The binder covers a target surface made of helices and neighbouring loops, where exposed tryptophans and other greasy side chains lie among many charged ones. The target is a cyclic-phosphate processing receiver domain-containing protein from Alphaproteobacteria, and the binder is a nanobody with three binding loops, CDR1 to CDR3. Every structure and binding verdict here comes from computer prediction, not measurement.

Target sequence: MRIFLNDERLPPEDGKGWIIVRSVGDAITWVEANGFPVFVSFDNDLGEREPEGRCFASWLLELDMDLGDMPEDFAFYVHSQNVVAADHIRSRIDGHLAERTREKAAGRPWPPQRPREPWGRLG

Starting binder: QVQLQESGGGLVQAGGSLRLSCAASGRDFILLAMGWFRQAPGKEREFVTAIRLASGRTNYADSVKGRFTISRDNAKNTAYLQMNSLKPEDTAVYYCAGIVISADSPGEREYYWGQGTQVTVSS

Numbering runs sequentially along each chain, without an antibody scheme. Each round mutates the binder and is compared with the best design so far.

## Round 1

Is the predicted effect on affinity of alanine 33 to methionine, alanine 50 to tyrosine and arginine 52 to lysine positive, negative or null?

Result: Null, so the starting design stays. Met33 in CDR1 and Tyr50 in CDR2 reach the target's Pro118 and Trp119, which the alanines do not. Lys52 keeps the salt bridge to target Asp66 but gives up packing against target Leu122. The binder shifts and its Arg57 loses a salt bridge to Asp66, so gains and losses may cancel.

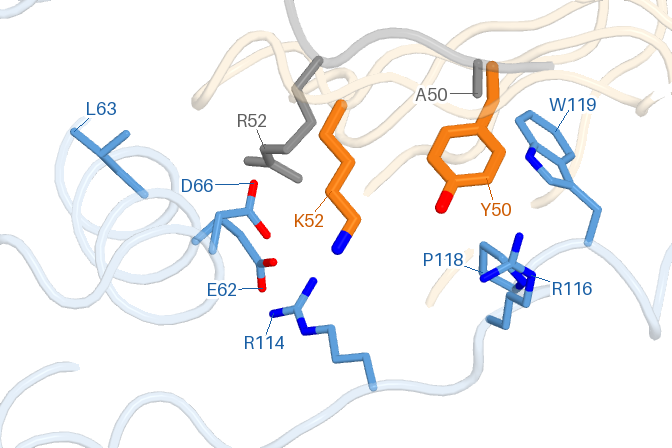
Arginine 52 to lysine and alanine 50 to tyrosine near target Asp66, Pro118 and Trp119, with old side chains gray, new ones orange and target residues blue. In every panel, a dashed line is a polar contact in that particular model; the discussion ignores those that don't recur across predictions.

## Round 2

Is predicted binding lower or higher after leucine 32 to aspartate, alanine 33 to tyrosine and arginine 57 to leucine?

Result: Lower, and the mutations are dropped. The variant has no reliable modelled placement. In the starting design, Leu32 rests on target Trp59 and Arg57 pairs with target Asp66. Putting a negative charge by that ring or removing the positive one could hurt, as could the bulk of Tyr33, but their effects cannot be separated.

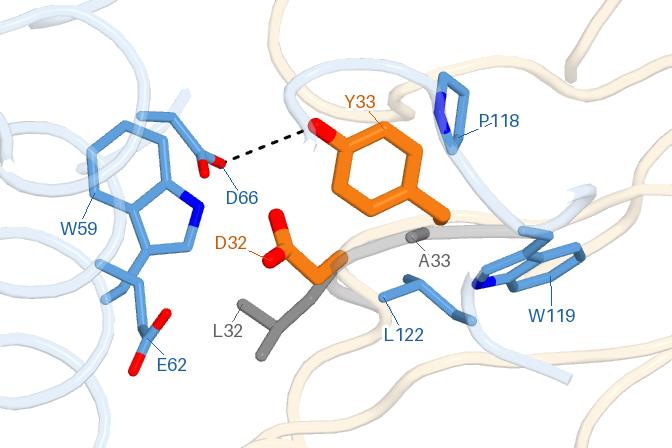
Alanine 33 to tyrosine and leucine 32 to aspartate, with target Trp59, Glu62, Asp66 and Trp119.

## Round 3

May I ask whether isoleucine 101 to valine is bad news for predicted binding?

Result: No, neither good nor bad, and Ile101 stays. This CDR3 residue lies against target Cys55. Valine keeps that contact and also meets target Ser58, suggesting that either branched, greasy side chain fits.

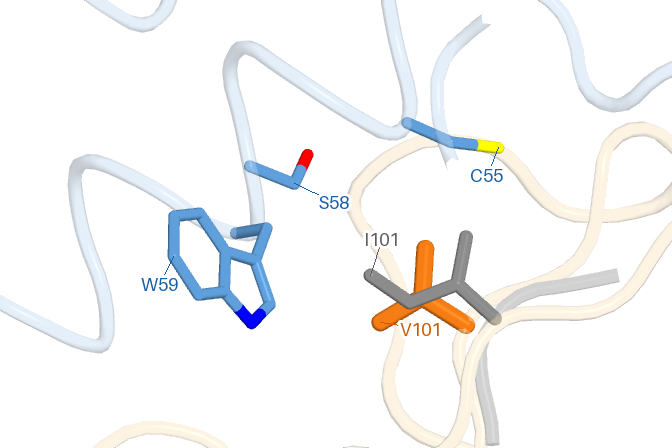
Isoleucine 101 to valine, with target Cys55, Ser58 and Trp59.

## Round 4

Does the tyrosine 111 to arginine variant lose predicted affinity?

Result: No, affinity is preserved, though without a gain the mutation is not kept. Tyr111 in CDR3 leans on target Trp119, whereas arginine only grazes it. The tyrosine ring appears dispensable.

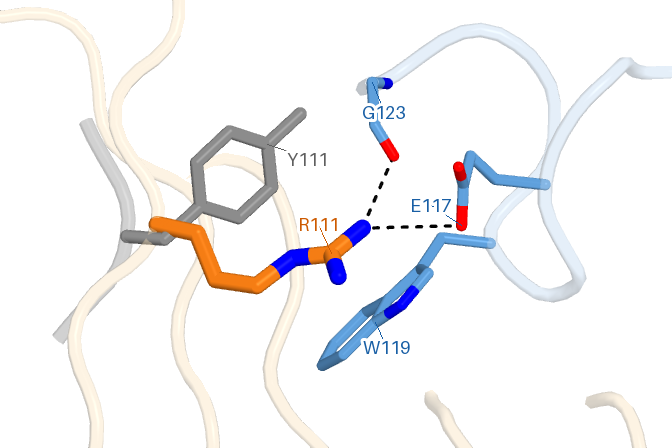
Tyrosine 111 to arginine, with target Glu117, Trp119 and Gly123.

## Round 5

Would leucine 32 to tyrosine disrupt binding in the model?

Result: No, it greatly enhances predicted binding, and this becomes the best design so far. Leucine in this CDR1 position contacts target Trp59 alone. Tyrosine spreads across target Trp59, Glu62, Leu63 and Asp66, hydrogen bonding to the last. A ring with a polar tip plausibly suits this partly greasy, partly acidic helix. The binder also shifts, its Arg52 switching salt bridges from target Asp66 to Glu32.

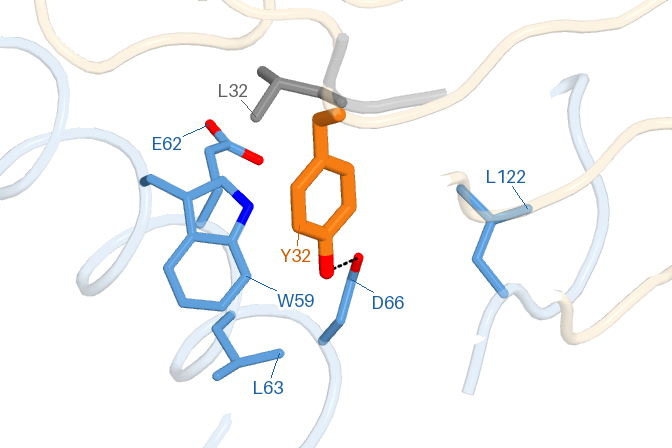
Leucine 32 to tyrosine, with target Trp59, Glu62, Leu63 and Asp66.

## Round 6

Is the computed effect of arginine 109 to phenylalanine on affinity positive, negative or null?

Result: Strongly negative, so Arg109 stays. From CDR3 it forms salt bridges with target Glu62, Asp66 and Glu117, despite the like charge of target Arg114 nearby. The variant finds no dependable position on the target, probably because a neutral ring cannot satisfy this acidic cluster.

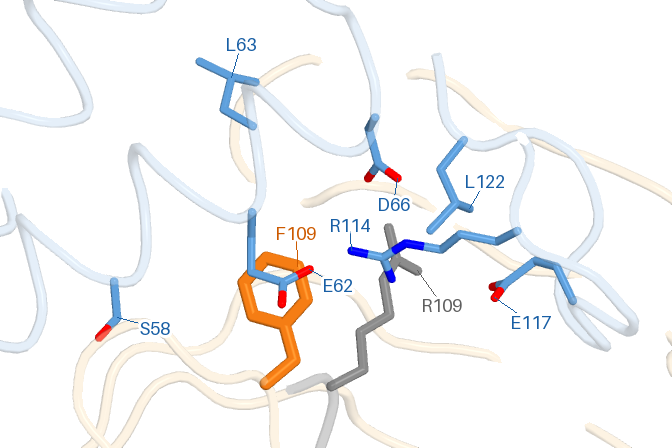
Arginine 109 to phenylalanine, laid onto the earlier design's pose, with target Glu62, Asp66, Arg114 and Glu117.

## Round 7

Is predicted binding lower or higher after aspartate 28 to isoleucine, alanine 103 to glycine and glycine 107 to alanine?

Result: Higher, and all three are carried forward. In CDR1, Asp28 hydrogen bonds to the backbone of target Glu52 but sits near its negative charge. The binder's new Ile28 instead lies along target Arg49, Glu50 and Pro51. In CDR3, Gly103 gives up alanine's packing but keeps a backbone hydrogen bond to target Arg54, while Ala107 makes no lasting contact. Swapping repulsion for packing at position 28 may help, but no variant tests it alone.

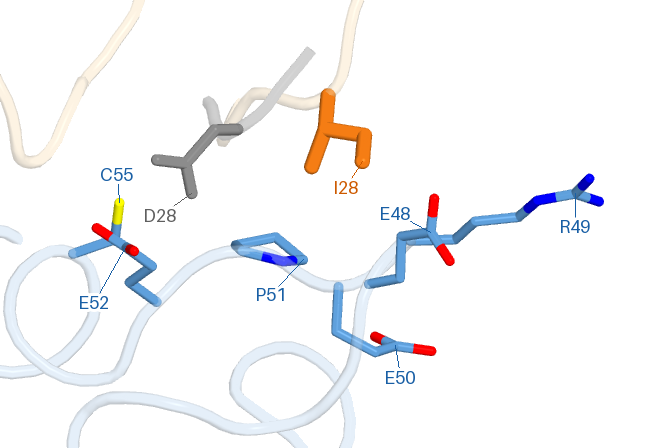
Aspartate 28 to isoleucine, with target Arg49, Glu50, Pro51 and Glu52.

## Round 8

May I ask whether glutamate 108 to glycine is bad news for modelled binding?

Result: No, neither good nor bad, and the mutation is not adopted. Glu108 in CDR3 forms a salt bridge with target Arg92 but also presses against the like-charged target Glu62. Glycine removes both attraction and repulsion, which may balance. The binder's Arg109 also loses its bridge to target Asp66.

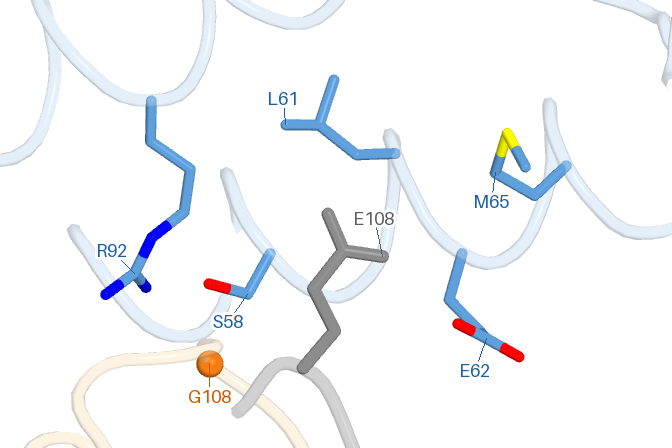
Glutamate 108 to glycine, with target Ser58, Glu62 and Arg92.

## Round 9

Does the isoleucine 99 to valine variant lose predicted affinity?

Result: Yes, a great deal, so Ile99 stays. Both side chains sit against target Trp119 from CDR3. Elsewhere, the binder's Phe47 leaves target Pro118 and its Arg52 returns from target Glu32 to Asp66. The shorter valine may seat the binder less well, though its own contact does not explain the loss.

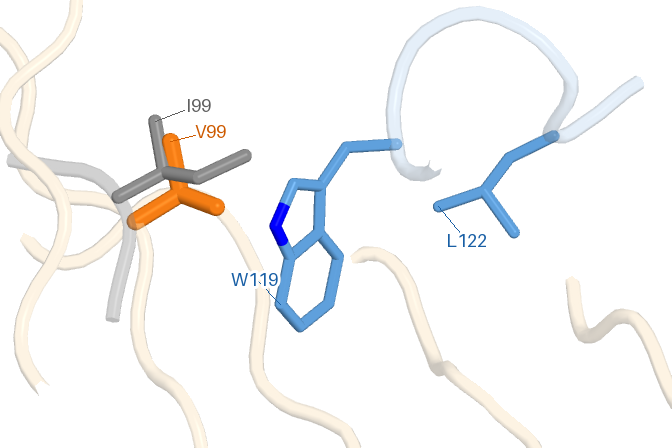
Isoleucine 99 to valine, with target Trp119 and Leu122.

## Round 10

Would asparagine 59 to phenylalanine, serine 105 to isoleucine and glutamate 108 to isoleucine disrupt predicted binding?

Result: Yes, severely, and none is kept. The variant cannot be placed with confidence. Asn59 in CDR2 hydrogen bonds to the backbone of target Trp119, which phenylalanine's ring cannot do. Ser105 has no regular target contact, and Glu108 pairs with target Arg92. Any of the three greasy replacements could be responsible.

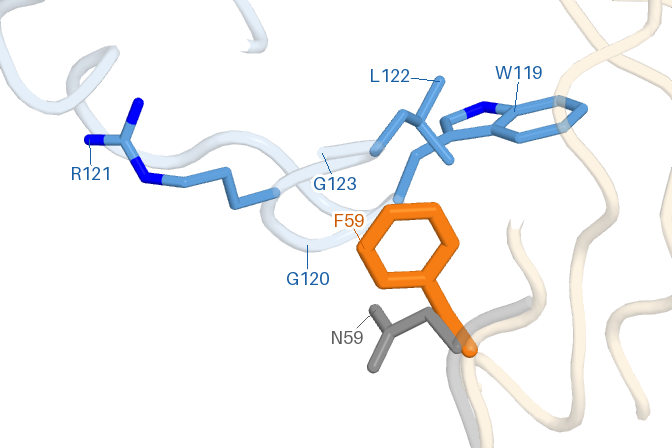
Asparagine 59 to phenylalanine, laid onto the earlier design's pose, with target Trp119, Gly120 and Leu122.

## Round 11

Is the predicted effect of tyrosine 111 to isoleucine on affinity positive, negative or null?

Result: Positive, and the mutation is carried forward. Isoleucine rests on target Trp119 just as tyrosine does. The binder's Tyr32 regains contact with target Leu63, while several other contacts lapse. A compact greasy side chain may fit better than tyrosine or arginine, but the contacts give no clear reason.

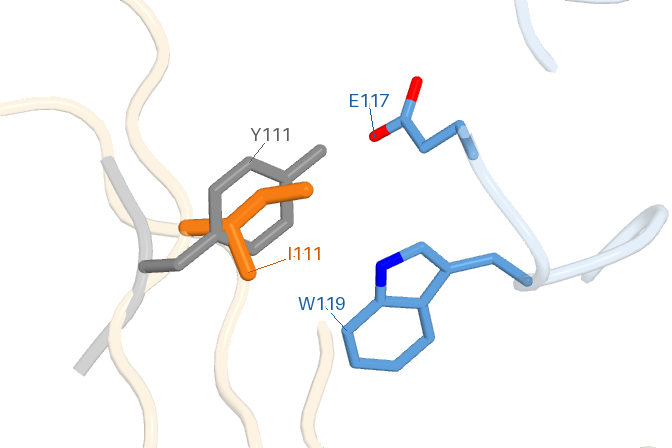
Tyrosine 111 to isoleucine, with target Glu117 and Trp119.

## Round 12

With Ile111 in place, is predicted binding lower or higher after isoleucine 99 to valine?

Result: Much lower, and Ile99 again stays. Valine still meets target Trp119, and this time no other contacts change, leaving the drop unexplained. The repeat suggests that isoleucine's extra carbon matters to the fit.

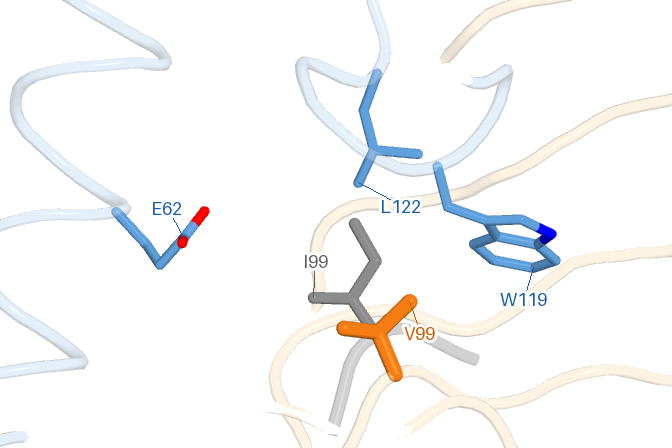
Isoleucine 99 to valine, with target Glu62, Trp119 and Leu122.

## Round 13

May I ask whether glutamate 108 to glycine is bad news for predicted binding in this design?

Result: No, it's good news, and Gly108 is kept. By now Glu108 only brushes target Arg92, and glycine only brushes target Ser58. Unlike in round 8, there is no salt bridge to sacrifice, which may be why removing the charge now pays.

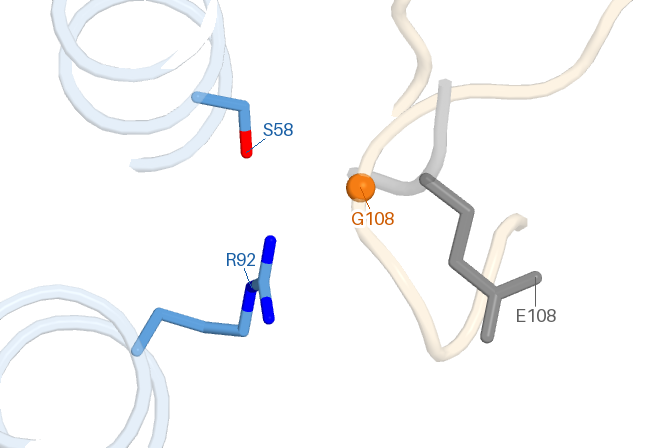
Glutamate 108 to glycine, with target Ser58 and Arg92.

## Round 14

Does the tyrosine 32 to valine variant lose computed affinity?

Result: Yes, heavily, so Tyr32 stays. Valine scarcely reaches target Trp59 and Glu62, and loses the contacts with target Leu63 and Asp66, including the hydrogen bond. The binder shifts, and its Ile30 leaves target Val24 and Pro51. Like leucine, valine seems to lack the reach and polar tip this site favors.

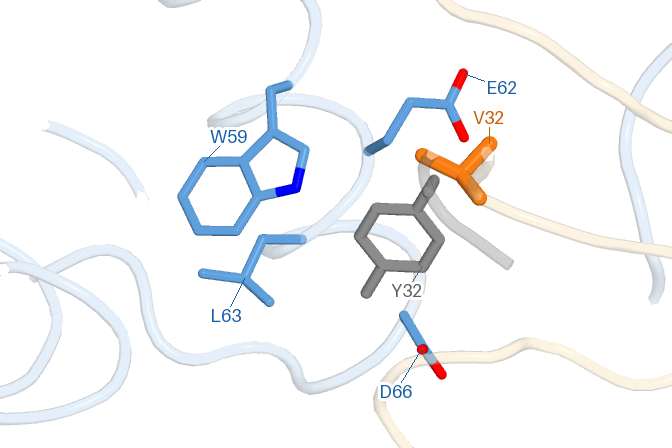
Tyrosine 32 to valine, with target Trp59, Glu62, Leu63 and Asp66.

## Round 15

Would serine 102 to tyrosine disrupt binding in the model?

Result: Yes, predicted binding is badly disrupted, and Ser102 stays. This CDR3 serine makes only glancing contact with target Cys55, yet the variant has no trustworthy placement. The ring may crowd the target or distort the loop.

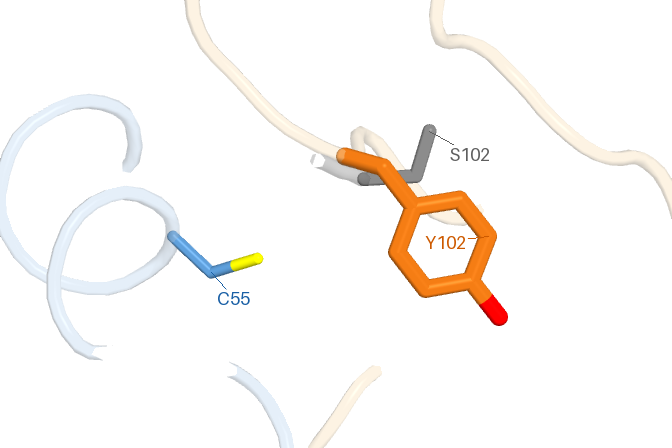
Serine 102 to tyrosine, with target Cys55.

## What this target wants

The best design overall comes from round 13, with a confidently modelled interface and far better predicted binding than the start. It carries Ile28, Tyr32, Gly103, Ala107, Gly108 and Ile111.

Final binder: QVQLQESGGGLVQAGGSLRLSCAASGRIFILYAMGWFRQAPGKEREFVTAIRLASGRTNYADSVKGRFTISRDNAKNTAYLQMNSLKPEDTAVYYCAGIVISGDSPAGREIYWGQGTQVTVSS

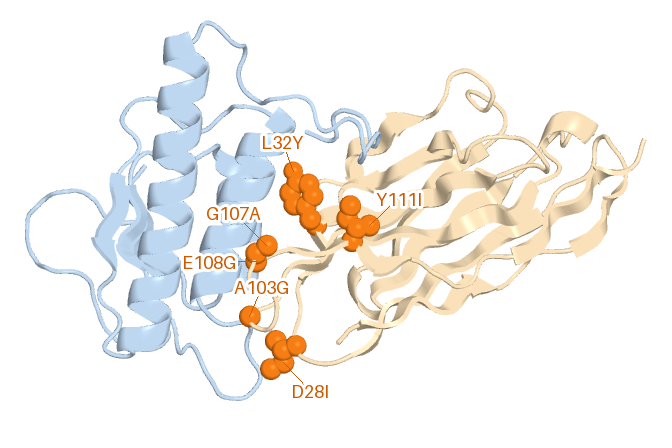
The final complex, with the target pale blue, the binder pale orange and side chains that differ from the start as orange spheres.

The predictions most clearly favor three binder residues: Tyr32, spanning the target helix from Trp59 to Asp66; positively charged Arg109, pairing with target Glu62 and Glu117; and Ile99 against target Trp119. The binder's Phe37, Phe47, Ala50 and Ala97 also surround that tryptophan, and Asn59 hydrogen bonds to its backbone.

Around this core, the predictions favor isoleucine at binder position 111, accept isoleucine or valine at 101, and prefer glycine at 108 once glutamate has no salt bridge. The binder's Ile28 and Ile30 cover target Pro51 and its surroundings, and Arg52 pairs with target Glu32, though none is tested alone.

They argue against shortening binder position 32 or 99, replacing the charge at 109 with a greasy ring, and putting a bulky ring at 102.